Side-chain swaps in a minibinder against a DUF4251 protein

The starting design, an 82-residue minibinder, lay with four of its strands against a DUF4251 domain-containing protein from Prolixibacteraceae, covering part of the target's sheet and reaching a basic helix. Every structure and binding effect described here was predicted by computation, not measured.

Target sequence: MKTIFFLLIVFFTTVTLTNAQTQEKKSRKEIRAERQTEKMKEIKNILKEKDFVFRPTHAMPMGGGSIYLNYSFDLKIKGDTIDSYLPFYGRAYHVDYGGRNSAFDFTELAEEYKMEKDENGYVVDFDVKKGMDNISFTFKISEQGYATLNVISTNRQAISFYGRIEAPEEE

Starting binder: DEPYFDIFVALFDKNGGALGIAVLEVKESELEDSIEKVKKAFRKIVDKNPDKELYALAIAYEDGEGEPKKTVYMSKEGTTDN

The predicted pose of the binder on its target:
Amino acid sequence: MKTIFFLLIVFFTTVTLTNAQTQEKKSRKEIRAERQTEKMKEIKNILKEKDFVFRPTHAMPMGGGSIYLNYSFDLKIKGDTIDSYLPFYGRAYHVDYGGRNSAFDFTELAEEYKMEKDENGYVVDFDVKKGMDNISFTFKISEQGYATLNVISTNRQAISFYGRIEAPEEE
Amino acid sequence: DEPYFDIFVALFDKNGGALGIAVLEVKESELEDSIEKVKKAFRKIVDKNPDKELYALAIAYEDGEGEPKKTVYMSKEGTTDN
């Protein structure tokens, strides 16, 4: 048994080296174009499956300016479930009793979820009810996965984010 | 075989609302020129359309290998960023 196992390891190693020697070279331009095509296909699929993560790098509060987000915030969509961890900068009109300290830190069900394709990418809209707060989310997503997110709340000034759409981690 | 960069451009209204996005793919040698062209186009559009909702621009870019993003922010009022 051990002798057979050793021979299989040697055989597998030999086959791997032979296959690597016969592979055709592609230019860097061709490789990059293939990567971009695969990325666009991935973005389309995860949006259609409602199984994706938005990772903001910047916040755009009302009144202007851009705030770089040094922390790992995100908005996760899985089916109808919205798992949000997003900051807020600006004026709040009402704050829920006994809630978490982050403005958009919740897990709730999406309402009226819709997705549309336009000439520049995708638009995704949905609402969330969190207590008395009605929060509207609007994504504008390029085919390459760059995105803006508008967040409109009854309890706070509007805020936007920009960042990327990514596949969720599966393993 | 020159590296390529993606330039992410986000457009905003006066209230911080996102109006849309655009992505430009450019060669590394063209990166700074392309960013300057985007800035000039934004300024021209805003100056010629003072009553339109377009107020601000944010530019971020990265290469396909995951290098850190750099951000530029401009507004109708001529503010430049970090």

In the middle of the interface, binder Asp6, Phe8, Ala10 and Ala58 covered the patch formed by target Tyr146 and Tyr162. On one side, binder Phe12 and Tyr73 met target Met60. On the other, binder Asp1 and Tyr4 leaned on Arg28 and Arg32 of the target helix. This was the initial working design.

Design 1. P3Q, Y4F and F8Y altered the binder's opening loop and first strand. Pro3 had grazed target Arg28, Tyr4 had rested on Arg32, and Phe8 on Tyr146, Ala147 and Tyr162. Predicted binding was essentially unchanged, and the swaps were not kept. Phe4 still met target Arg32, while Tyr8 lay against Tyr146 and made a backbone hydrogen bond with Tyr162. Retaining both rings probably preserved enough packing.

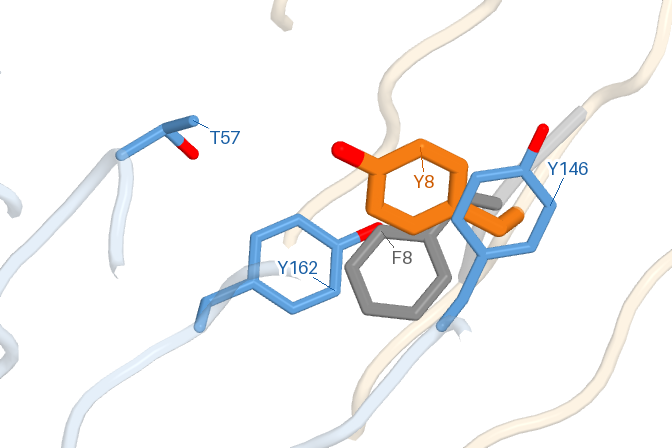
F8Y beside target Thr57, Tyr146 and Tyr162, with the old side chain gray, the new one orange and target residues blue. Dashes in these pictures mark polar contacts in a single prediction; the description keeps to bonds found in a majority of the models.

Design 2. Y4Q replaced the ring on target Arg32, while G16Y and A18Y enlarged two loop residues that made backbone hydrogen bonds, Gly16 with target Ser160 and Ala18 with Lys140 and Asn150. The calculation disfavored the combination. No reliable pose emerged, so crowding of this close-fitting loop is only a plausible explanation.

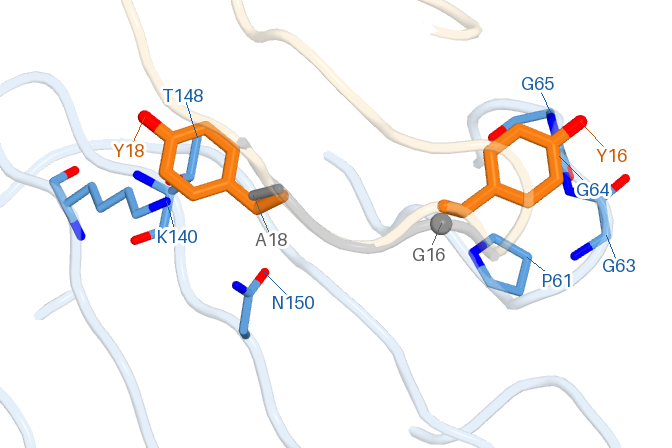
A18Y and G16Y laid onto the earlier pose, near target Pro61, Gly63 to Gly65, Lys140, Thr148 and Asn150.

Design 3. Y61I changed a third-strand tyrosine that had no persistent contact with the target. Predicted binding improved, and this became the working design. Ile61 made no lasting contact either, but neighbouring Ala60 now met target Tyr146, and binder Phe8 traded target Tyr162 for Gln144. A beta-branched residue suits a strand, so the benefit may have come through the binder's own sheet.

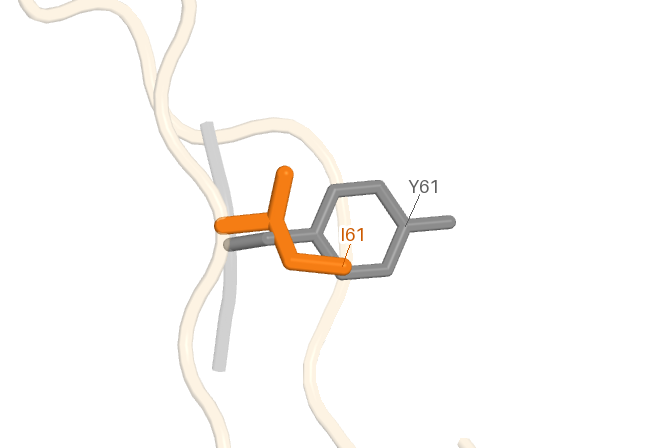
Y61I, with no target residue near enough to be drawn.

Design 4. Y73F removed the hydroxyl from a fourth-strand tyrosine that lay against target Met60, Gly65 and Ser66 and hydrogen-bonded to the Gly65 backbone. Predicted binding was reduced. The pose shifted, with Phe73 touching target His58, Met60, Ser66 and Tyr162, and binder Phe12 and Asn15 losing their methionine partners. The hydroxyl likely helped hold this edge in register.

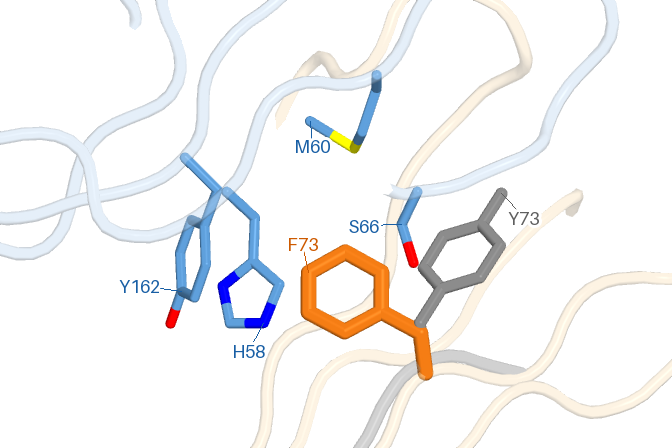
Y73F among target His58, Met60, Ser66 and Tyr162.

Design 5. D1R reversed the side-chain charge at the binder's N-terminus, where Asp1 had touched target Arg28 and hydrogen-bonded to its backbone. The swap was strongly disfavored by the calculation. The binder could not be placed with confidence, though repulsion from target Arg28 and Lys29 would be a reasonable guess at the cause.

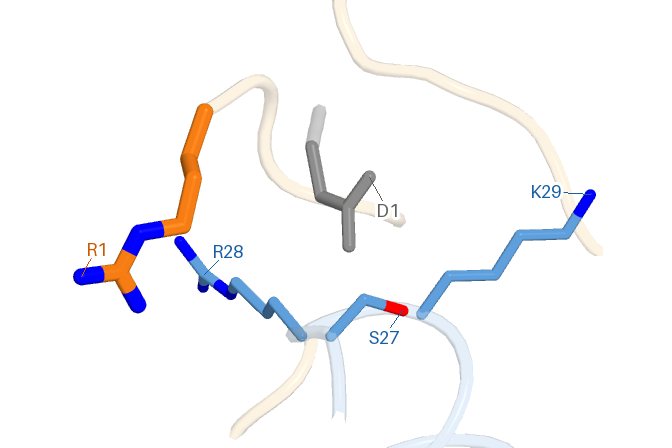
D1R near target Ser27, Arg28 and Lys29.

Design 6. A18L enlarged the loop alanine that sat on target Thr148 and made backbone hydrogen bonds with Lys140 and Asn150. This reduced predicted binding. There was no dependable pose to inspect, but a backbone lying so near the target sheet may leave little room for leucine.

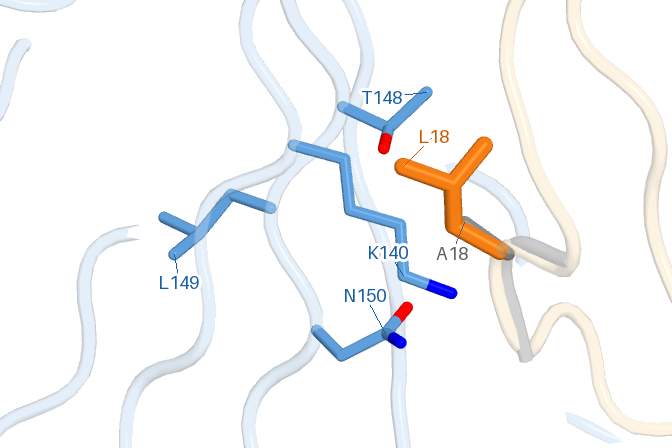
A18L laid onto the earlier pose, beside target Lys140, Thr148, Leu149 and Asn150.

Design 7. Y4S shortened the first-strand residue lying against target Arg32. The calculation disfavored it. Ser4 hardly reached the arginine, and farther away binder Tyr73 lost contact with target Met60. An aromatic face offers arginine a broad surface, which serine presumably could not replace.

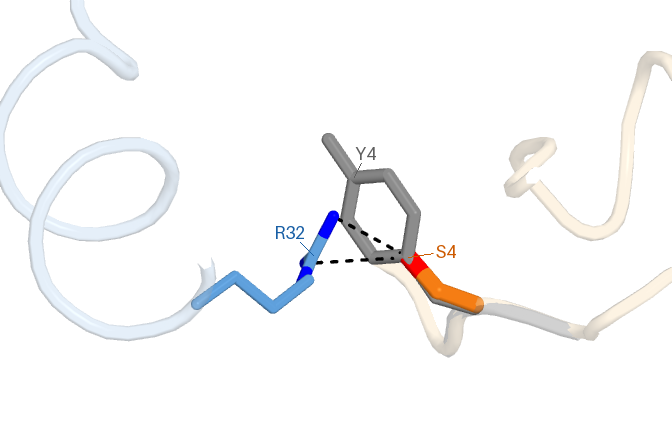
Y4S next to target Arg32.

Design 8. E32K reversed a charge on the binder's helix, where Glu32 had no regular partner on the target. Predicted binding stayed about the same, and the swap was left behind. Lys32 found no steady partner either, suggesting that charge mattered little here.

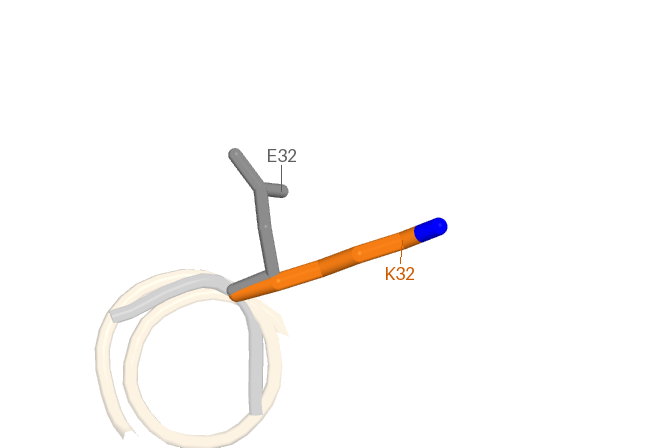
E32K, with no target residue within drawing range.

Design 9. G20K added a long side chain to the second strand, where Gly20 had only brushed target Lys140. Predicted binding was greatly improved, and Lys20 joined Ile61 in the working design. The lysine merely skimmed target Asn120 and Lys140, which does not explain the gain. Elsewhere, binder Asp6 gained packing and a hydrogen bond with target Tyr146, and Phe8 met target Ala147. Replacing a flexible glycine may have steadied the sheet.

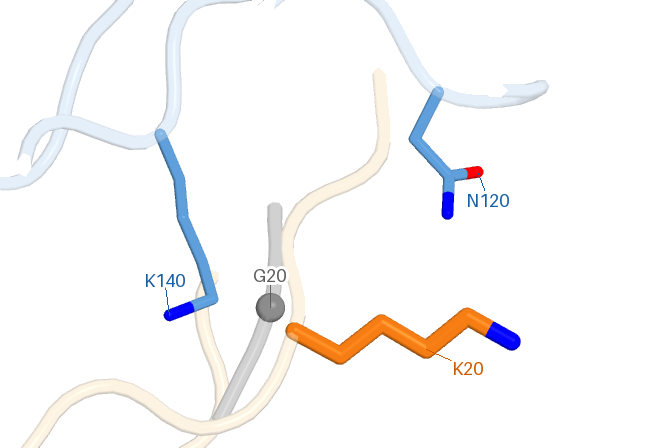
G20K near target Asn120 and Lys140.

Design 10. E65Q neutralized a loop glutamate that formed a salt bridge with target Arg35. A large reduction in predicted binding followed. Gln65 scarcely touched the arginine, and binder Asp6 lost its hydrogen bond to target Tyr146. Since glutamine is about the size of glutamate, the missing charge was the likely cause.

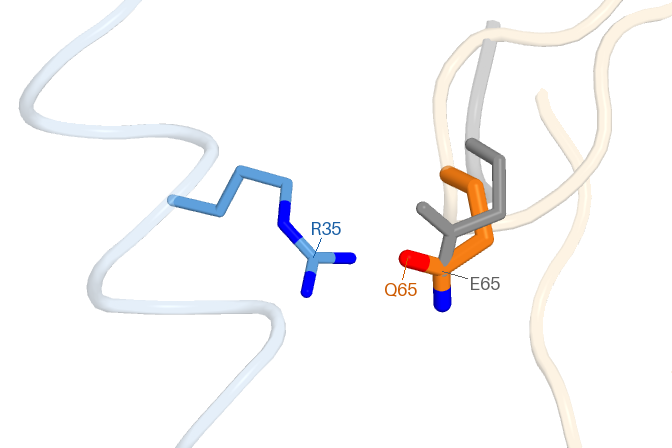
E65Q beside target Arg35.

Design 11. E25D shortened a second-strand glutamate that both lay against target Arg32 and formed a salt bridge with it. The calculation showed no real preference, so Glu25 stayed. Asp25 gave up the packing but kept the bridge, suggesting that charge counted for more than length here.

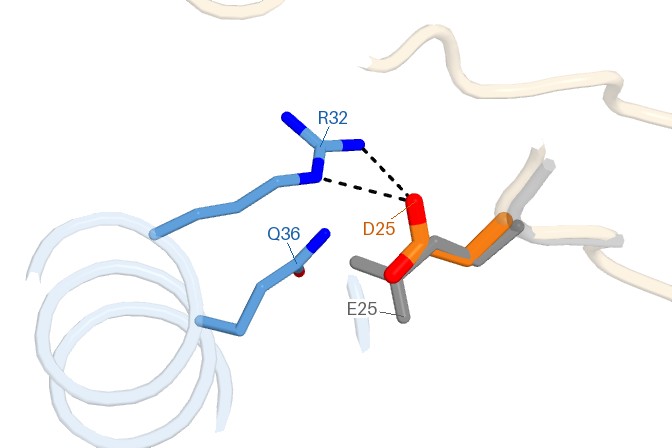
E25D with target Arg32 and Gln36.

Design 12. E25D was combined with the loop swaps G64D and E65D. Glu25 had paired with target Arg32, Gly64 had grazed that arginine, and Glu65 had paired with Arg35. Predicted binding was sharply reduced. Asp25 kept its bridge and Asp64 paired with both arginines, but Asp65 had no stable contact, and binder Asp1 and Lys14 lost hydrogen bonds to the target backbone. As E25D alone was neutral, the loop swaps were the likelier cause, perhaps through lost flexibility or reach.

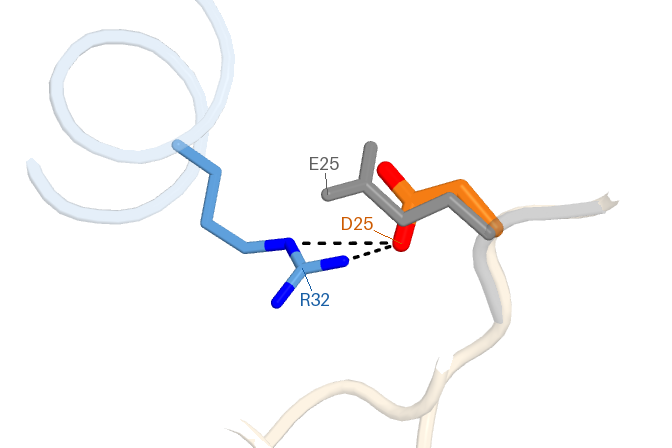
E25D beside target Arg32 in the triple swap.

Design 13. Y4E, F12H and A18Y changed residues that had rested on target Arg32, Met60 and Thr148, respectively. The calculation heavily disfavored the set. The binder took a different pose, with Glu4 bridging to target Arg28, His12 making only glancing contacts, and Tyr18 lying against target Asn120, Ile141 and Ser142. These contacts apparently did not make up for the earlier fit, although no single swap could be blamed.

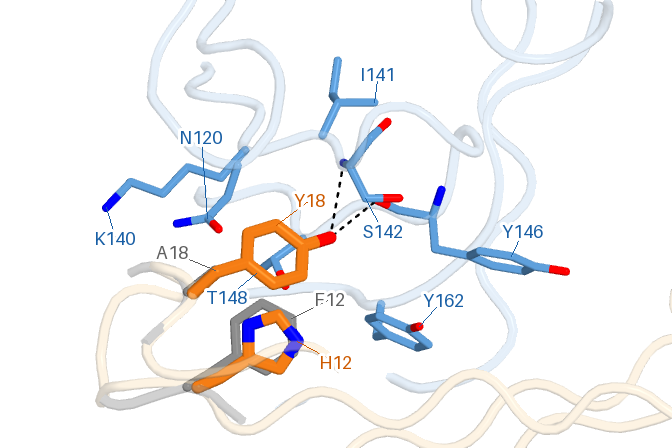
A18Y and F12H with target Asn120, Lys140 to Ser142, Tyr146, Thr148 and Tyr162.

Design 14. D6E, K20G and Y73F came together. First-strand Asp6 had bonded with target Arg32 and Tyr146, Lys20 had skimmed Asn120 and Lys140, and Tyr73 had hydrogen-bonded to the Gly65 backbone. Predicted binding was much reduced, and no trustworthy pose was found. Gly20 and Phe73 had each fared worse than the residues they now replaced, so the role of Glu6 remained unclear.

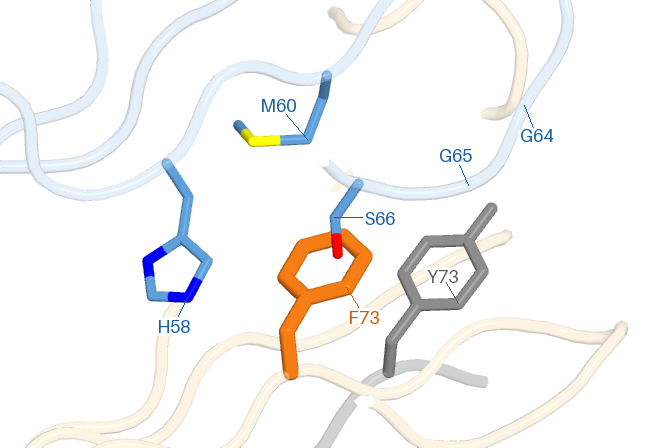
Y73F near target His58, Met60, Gly64, Gly65 and Ser66.

Design 15. Y73Q put a flexible polar side chain in place of the ring on target Met60, Gly65 and Ser66. It was disfavored by the calculation. Gln73 hydrogen-bonded to the side chain and backbone of target Ser66, but the ring's packing was gone and the pose moved. Taken with Y73F, this suggested that the site preferred ring and hydroxyl together.

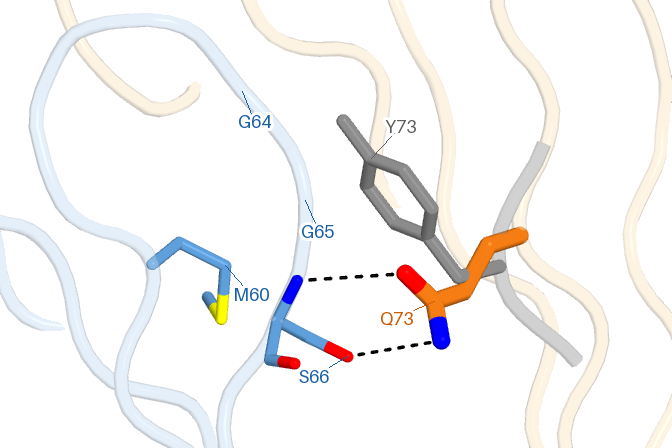
Y73Q beside target Met60, Gly64, Gly65 and Ser66.

Design 16. G17K, I59T and N82Q changed three lightly engaged positions. Loop residue Gly17 had brushed target Asn150 and Ser160, third-strand Ile59 had no consistent contact, and terminal Asn82 had grazed target His58. Predicted binding improved, and all three swaps were kept. Lys17 and Gln82 stayed peripheral, whereas Thr59 lay against target Tyr162 and made backbone and side-chain hydrogen bonds with it. Binder Phe8 and Ala10 also gained contacts there. Thr59 was thus a plausible contributor, but it was never tested alone.

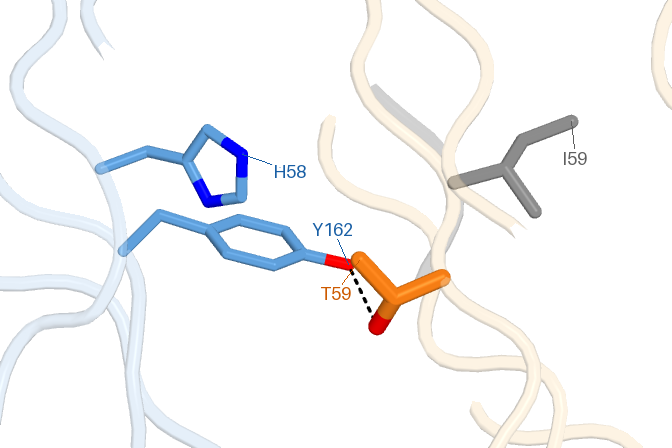
I59T with target His58 and Tyr162.

Design 16 was the best of the series, carrying G17K, G20K, I59T, Y61I and N82Q. Its predicted binding was greatly improved over the start, and its interface was modelled with confidence.

Final binder: DEPYFDIFVALFDKNGKALKIAVLEVKESELEDSIEKVKKAFRKIVDKNPDKELYALATAIEDGEGEPKKTVYMSKEGTTDQ

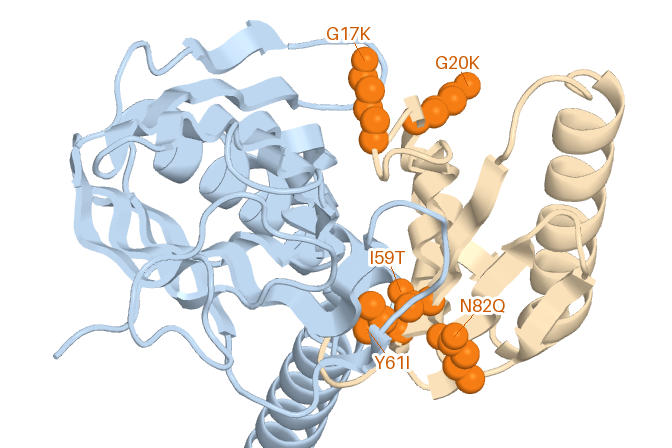
The whole final complex, with the target pale blue, the binder pale orange and side chains that differ from the start as orange spheres.

Overall, the predictions favored a binder sheet covering target Tyr146 and Tyr162, with an aromatic ring at binder position 8 and support from Asp6, Ala10, Leu57, Thr59 and Ile61. Lysine was preferred to glycine at binder position 20, and isoleucine to tyrosine at 61, possibly for the sake of the sheet itself.

Toward the target's arginine-rich helix, they favored aspartate at binder position 1, an aromatic ring at 4, either acid at 25 and glutamate at 65. Near target Met60, the favored designs kept Phe12 and Tyr73, the latter supplying both packing and a hydrogen bond. The predictions argued against arginine at binder position 1, a bulky residue at 18, neutralizing Glu65, putting aspartates at both 64 and 65, and taking either the ring or the hydroxyl from Tyr73.